# Binding a leucine-rich helical surface on a MerR family regulator

A surface of leucines bordered by charged residues poses an awkward chemical problem: a binder has to cover the hydrocarbon while leaving each charge with water or a partner. That was the situation on this MerR family transcriptional regulator from Gammaproteobacteria.

Target sequence: MVKSETRIEGVVMDEGFVVTLAELTQLCGSSGRTLQLLVGEGVLRPRAGGAPGEWRFDGVAVQRARRALRLRHDLELNLSGTALALDLLDELEALRERIRALEHQLGTLGGRDRG

Starting minibinder, 67 residues: MSYAQYAGIVALMAVAYLYGEGLLSEEEVEEVMESFVQSLIEDGESPEEAQRMVDRAERVLFRELTQ

The predicted pose of the binder on its target:
């Protein structure tokens, strides 16, 4: 399947894709300290583990970490500003999806004839 | 991060969203960008640095919100 030695060192919980904090630092090009701070701010939530060395992150968390770090760097934000920017982006994206769903419903009402 | 920087980023997030929805003109986006640059200059940034910061913020936020 995959190069098992590397996969074995990357502990998995249940056959799903998970990574350790160290692997997350490699995937994100960031420091473990920065990622720990993102966990403390609630930007990331580990799937498992209490102490940082025991944390496991799934693919959703990996993508969110990459986005957070990109935003922090590119916008020159501090940690709290990064957390707020992500929260606002989440809300705007949710609004966009809701508006598009409503517009589709209105378009189907206005643009569809009786068959 | 100053209140001016924060407010400018939030304003630009809003206009990037509205522009991506087709609810805002390019001219209206440019007005917000110019206002953000001026706010950063008033906050103490050099004009060159303020312009660079706003251009980067526009690129990043539009990438995030207008995909």
């Amino acid at each position: 399947m995959v190069k098992s030695e590397t996969r074995i060192e990357g502990v998995v919980m249940d056959e799903g894709f998970v990574v350790t904090l160290a692997e997350l630092t490699q995937l994100c090009g960031s420091s473990g300290r920065t990622l720990q701070l993102l966990v403390g701010e609630g930007v990331l939530r580990p799937r498992a583990g209490g102490a940082p060395g025991e944390w496991r992150f799934d693919g959703v968390a990996v993508q969110r970490a990459r986005r957070a770090l990109r935003l922090r760097h590119d916008l020159e934000l501090n940690l709290s500003g990064t957390a707020l920017a992500l929260d606002l982006l989440d809300e705007l994206e949710a609004l966009r999806e809701r508006i598009r769903a409503l517009e589709h419903q209105l378009g189907t009402l206005g643009g569809r004839d009786r068959g | 991060m100053s209140y001016a920087q924060y407010a400018g980023i939030v304003a630009l997030m809003a206009v990037a969203y509205l522009y991506g929805e087709g609810l805002l003109s390019e001219e209206e986006v440019e007005e917000v960008m110019e206002s953000f640059v001026q706010s950063l200059i008033e906050d103490g940034e050099s004009p060159e640095e303020a312009q660079r910061m706003v251009d980067r913020a526009e690129r990043v936020l539009f990438r995030e919100l207008t995909q």

All structures and outcomes here were computed, and none was verified at the bench. Each round ranked one mutation against the parent, meaning the best design up to that point.

## The helical core and its rim

Round 1 tested Glu21→Trp on binder helix 1, where the glutamate lay against target Arg96 and formed a salt bridge with it. With tryptophan there, affinity was predicted to fall. The variant had no reliable placement on the target, so any reason is tentative, but the bulky indole may have fitted this rim poorly.

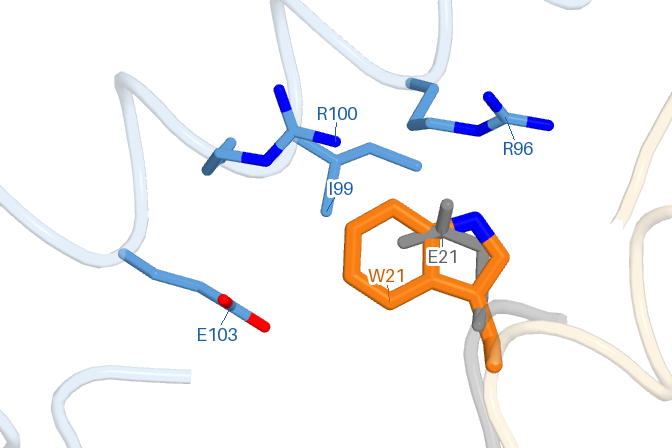
Glu21→Trp near target Arg96, Ile99, Arg100 and Glu103, with the old side chain gray, the new one orange and target residues blue. Here and below, any dashes link polar atoms that lie close in one sampled model; the text counts only contacts that most of the models share.

Round 2 made Val60→Arg on helix 3, replacing a side chain that rested on target Asp74 and Leu75. Our model estimated that this diminished binding, and it could not dock the variant confidently. Arginine might seem a natural partner for Asp74, but a compact nonpolar group probably suited the space beside Leu75 better.

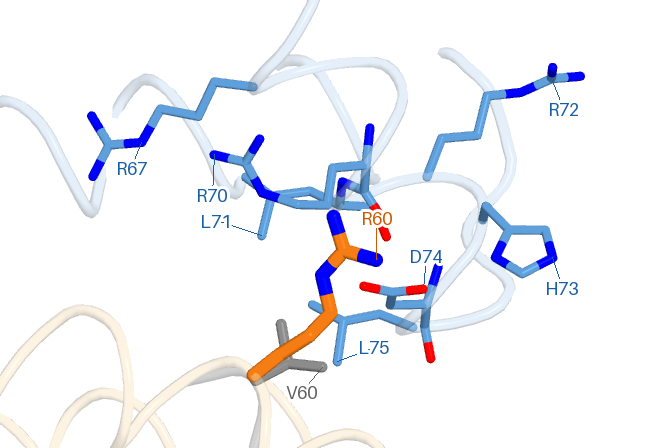
Val60→Arg laid onto the parent's pose, with target residues including Arg70, Leu71, Asp74 and Leu75.

Round 3 introduced Met13→Phe on helix 1, where methionine nestled among target Ala85, Leu88 and Leu89. Once phenylalanine was in the sequence, computed affinity was lower, and the binding mode became uncertain. A rigid ring presumably could not follow contours that a flexible chain could.

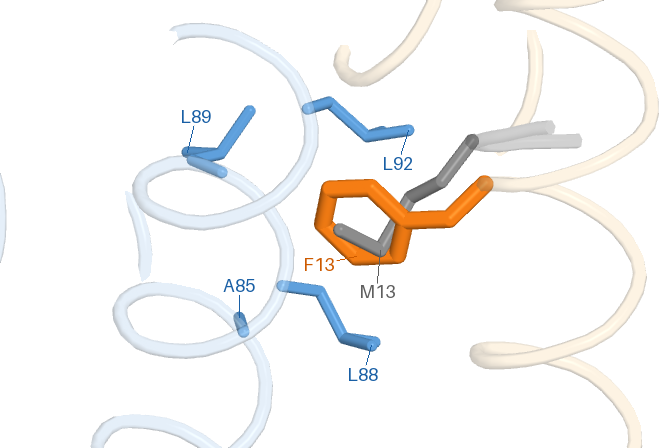
Met13→Phe among target Ala85, Leu88, Leu89 and Leu92.

Round 4, still on the starting design, tried Tyr17→Phe on helix 1, facing target Leu92, Leu95 and Arg96. This variant's predicted binding far outperformed the parent's, and it became the new parent. The ring kept those neighbors and also reached Ile99. Removing the hydroxyl likely spared the cost of burying a polar group against hydrocarbon.

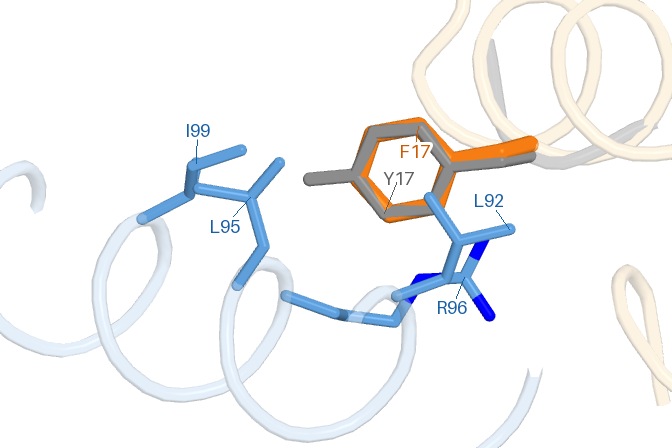
Tyr17→Phe beside target Leu92, Leu95, Arg96 and Ile99.

Round 5 made Glu21→Lys. In the Phe17 parent, the glutamate paired with target Arg96 and Arg100, while sitting near the like charge of Glu103. With the binder carrying lysine, affinity was expected to fall sharply. Lysine formed a salt bridge to Glu103, but both arginine pairings disappeared. A positive charge beside those arginines plausibly cost more than the new bridge returned.

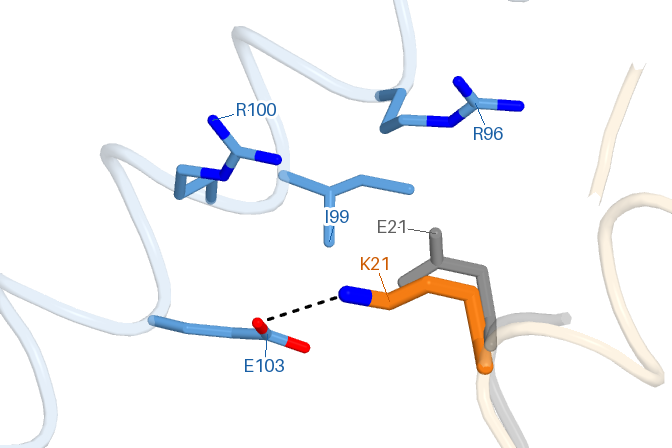
Glu21→Lys with target Arg96, Ile99, Arg100 and Glu103.

Round 6 tested Val10→Met on helix 1, where valine touched target Leu88. Our model estimated little change in binding, so valine stayed. Methionine also reached Leu84 and Ala85, though the cost of ordering a longer chain may have cancelled the wider coverage.

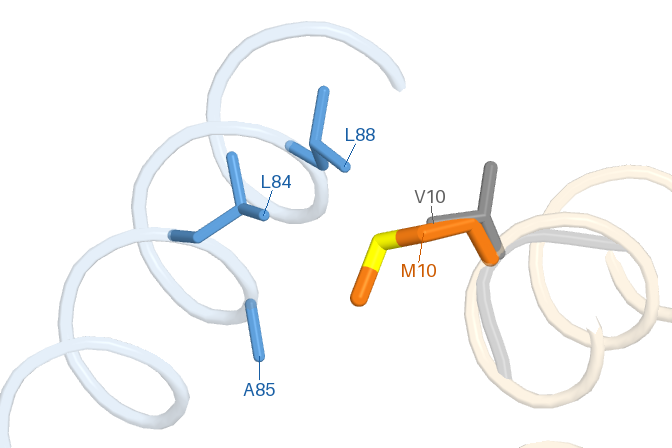
Val10→Met next to target Leu84, Ala85 and Leu88.

Round 7 introduced Leu65→Arg on helix 3. The leucine lay against target Leu89 and Leu92, with a backbone hydrogen bond to Arg96. Once arginine was present, predicted affinity was much lower, and no trustworthy complex emerged. Pushing a charge between leucines, close to another arginine, was the likely problem.

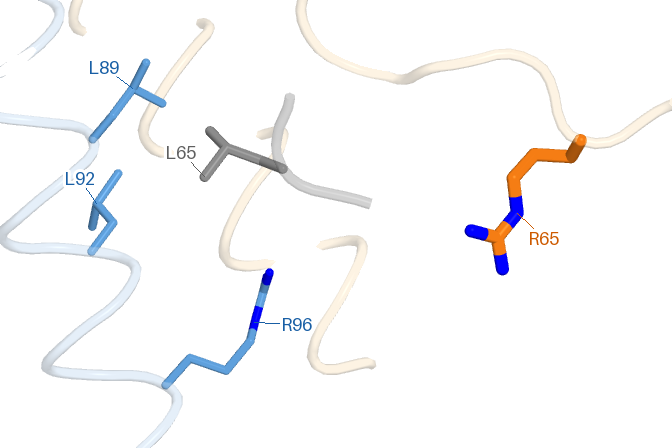
Leu65→Arg laid onto the parent's pose, with target Leu89, Leu92 and Arg96.

Round 8 tried Glu21→Phe, again replacing the partner of target Arg96 and Arg100. The variant's modelled binding paralleled the parent's, and glutamate was retained. The ring leaned on Arg96 and Ile99, while binder Met13 lost contact with target Leu89 and Leu92. Nonpolar contact could apparently substitute for the salt bridges. Tryptophan may have been too large, although it was tested on a different parent.

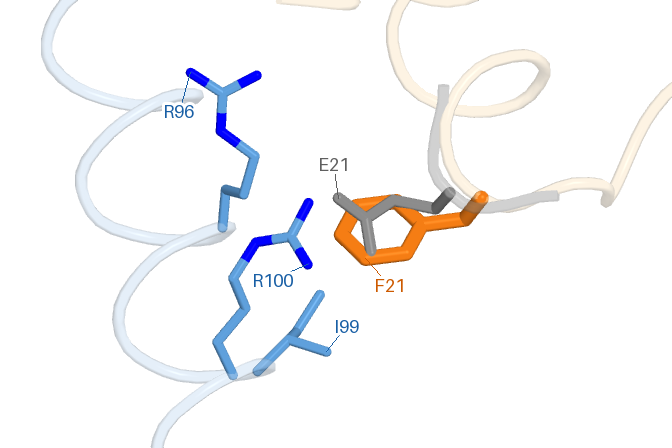
Glu21→Phe alongside target Arg96, Ile99 and Arg100.

## The Arg67 and Arg70 patch and the Leu84 flank

Round 9 made Glu64→Ile on helix 3. The glutamate bridged to target Arg67 and Arg70 and also contacted Leu71 and Leu89. With isoleucine there, affinity was predicted to drop. The new side chain only grazed Arg67, Leu71 and Leu89, and binder Tyr6 came away from target Leu84. The salt bridges seem to have been lost without useful packing in exchange.

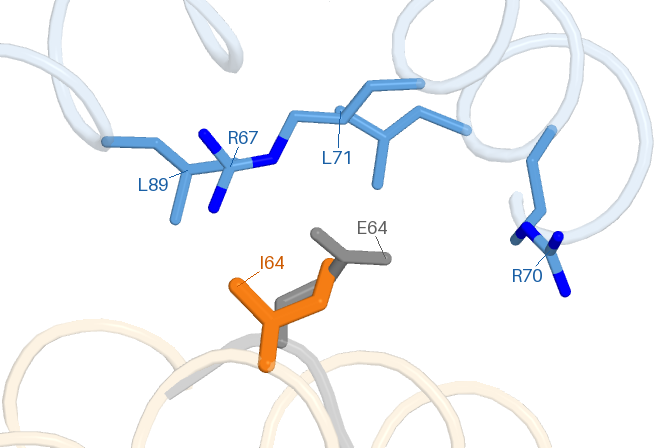
Glu64→Ile facing target Arg67, Arg70, Leu71 and Leu89.

Round 10 tested Tyr6→Asp on helix 1, where tyrosine sat against target Leu84. Our model estimated that this greatly diminished binding. Aspartate made only glancing contact with target Leu77 and Gly81, and was probably too short and polar to cover this flank.

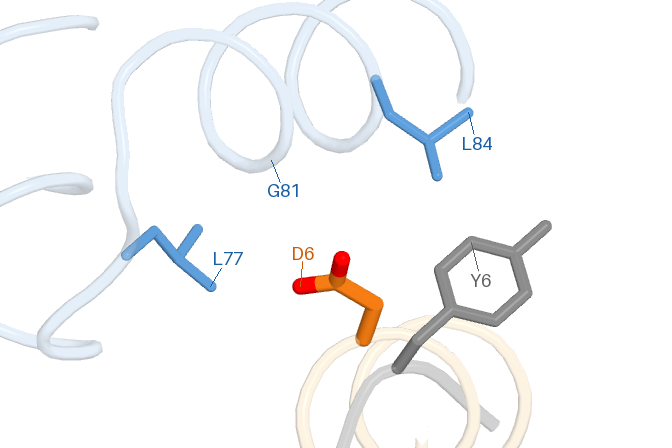
Tyr6→Asp near target Leu77, Gly81 and Leu84.

Round 11 introduced Glu64→Asp, shortening the partner of target Arg67 and Arg70 by one methylene. Once aspartate was in place, computed affinity was far lower, with no dependable pose. Taken with the isoleucine result, this suggested that the position needed both charge and reach. Aspartate's weaker preference for helices may have contributed.

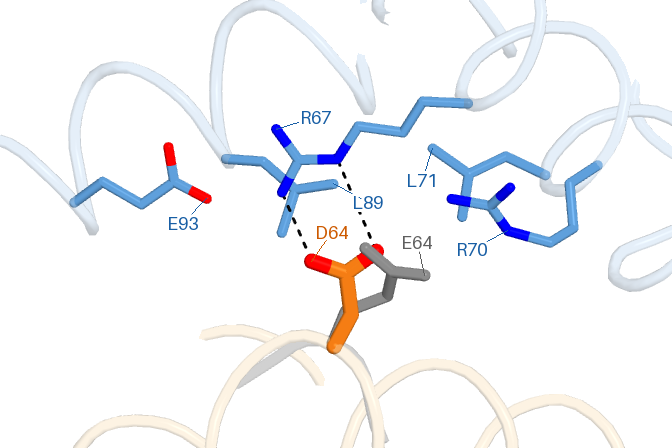
Glu64→Asp with target Arg67, Arg70, Leu71, Leu89 and Glu93.

## The C-terminal stretch of helix 3

Round 12 tried Phe62→Lys at a binder position with no persistent target contact. The variant's predicted binding roughly matched the parent's, and it was not adopted. Lysine found no steady partner either, which may explain the tolerance. Elsewhere, binder Arg56 gained a hydrogen bond to the backbone of target Asp74, without evident benefit.

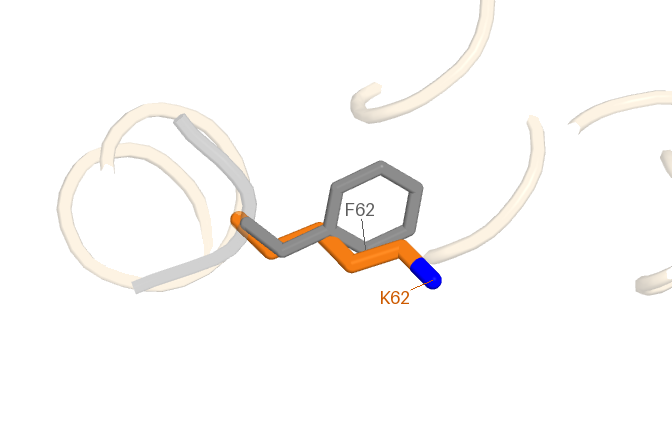
Phe62→Lys, with no target residue close enough to draw.

Round 13 made Thr66→Ser at another binder residue lacking a steady partner. With serine there, affinity was expected to hold about level, so threonine remained. Serine merely brushed target Arg96, and the missing methyl group apparently mattered little.

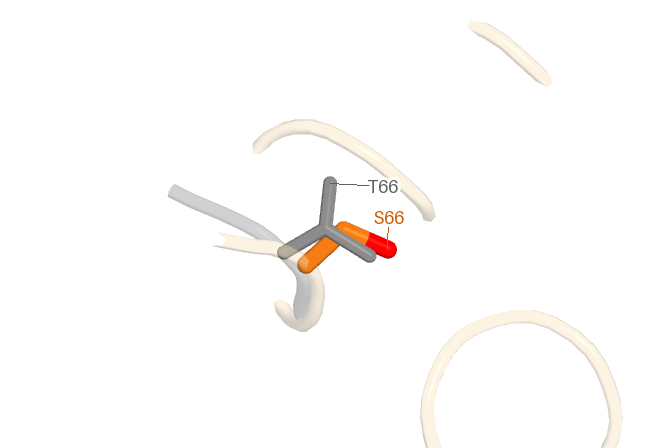
Thr66→Ser, with no target residue within drawing range.

## Along helix 1

Round 14 tested Phe17→Lys, replacing the ring that covered target Leu92, Leu95, Arg96 and Ile99. Our model estimated a large loss of binding and gave no convincing bound arrangement. Across phenylalanine, tyrosine and lysine, the simplest reading was that this patch preferred a fully nonpolar side chain.

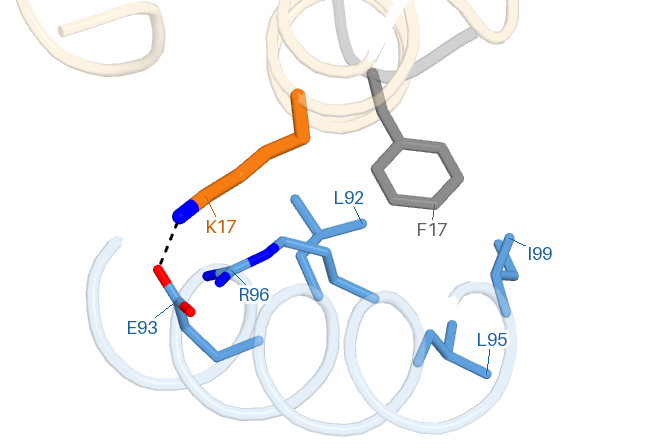
Phe17→Lys beside target Leu92, Glu93, Leu95, Arg96 and Ile99.

Round 15 introduced Gln5→Tyr, where glutamine only skimmed target Leu75 and the loop residues Glu76 and Leu77. Once tyrosine was in the sequence, predicted affinity was higher, and the mutation joined Phe17 in the parent. Tyr5 hydrogen-bonded to the backbone of Leu75. Binder Tyr6 traded target Leu84 for Leu77 and a hydrogen bond to the Asn78 backbone, while binder Met1 left Leu77. The gain probably reflected this rearrangement around the loop, where backbone groups can be free to take partners.

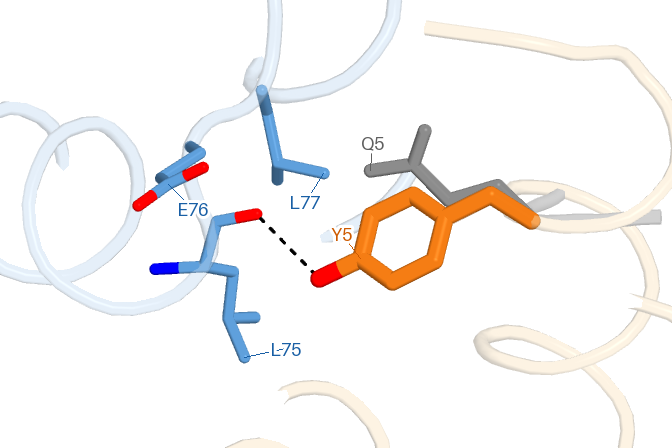
Gln5→Tyr next to target Leu75, Glu76 and Leu77.

Round 16 tried Gly20→Leu, where the binder's glycine had no lasting target contact. The variant's modelled binding outperformed the parent's, and it was carried forward. Leucine had no lasting contact either, so direct packing did not explain the result. Farther away, binder Arg63 settled against target Arg70 despite their like charges, and binder Glu64 gained a backbone hydrogen bond to target Arg67. Replacing flexible glycine may have steadied helix 1.

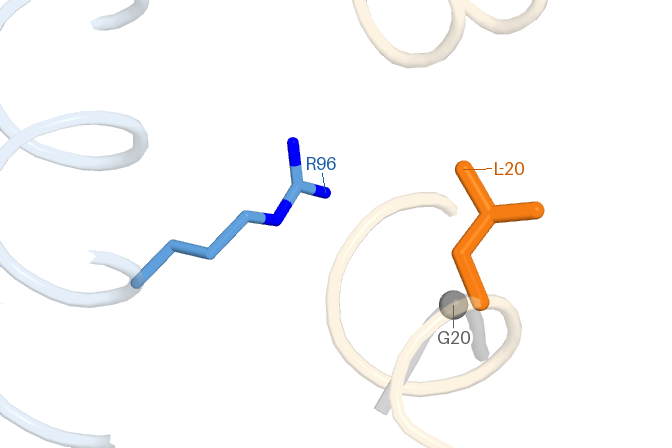
Gly20→Leu shown with target Arg96.

## The interface as a whole

The best design combined Gln5→Tyr + Tyr17→Phe + Gly20→Leu. Its predicted binding was far better than the start's, and its interface was modelled with confidence.

Final sequence: MSYAYYAGIVALMAVAFLYLEGLLSEEEVEEVMESFVQSLIEDGESPEEAQRMVDRAERVLFRELTQ

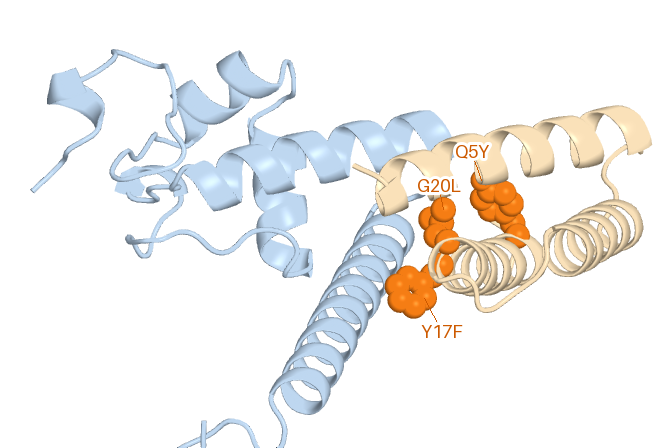
The final complex, with the target pale blue, the binder pale orange and the side chains that differ from the start as orange spheres.

The predictions favored a nonpolar binder core over the target's leucines: flexible Met13, hydroxyl-free Phe17, compact Val60 and Leu65. Around it they favored Tyr5 and Tyr6 hydrogen-bonding at the target loop, and the full length of Glu64 reaching target Arg67 and Arg70. Binder position 21 accepted glutamate or phenylalanine, and position 20 did better with helix-friendly leucine than with glycine. Positions 10, 62 and 66 tolerated the mutations tried.

The things to avoid in the binder, by these predictions, were positive charge at 17, 21, 60 or 65, aspartate at 6, phenylalanine at 13, tryptophan at 21, and a shorter or nonpolar replacement for Glu64.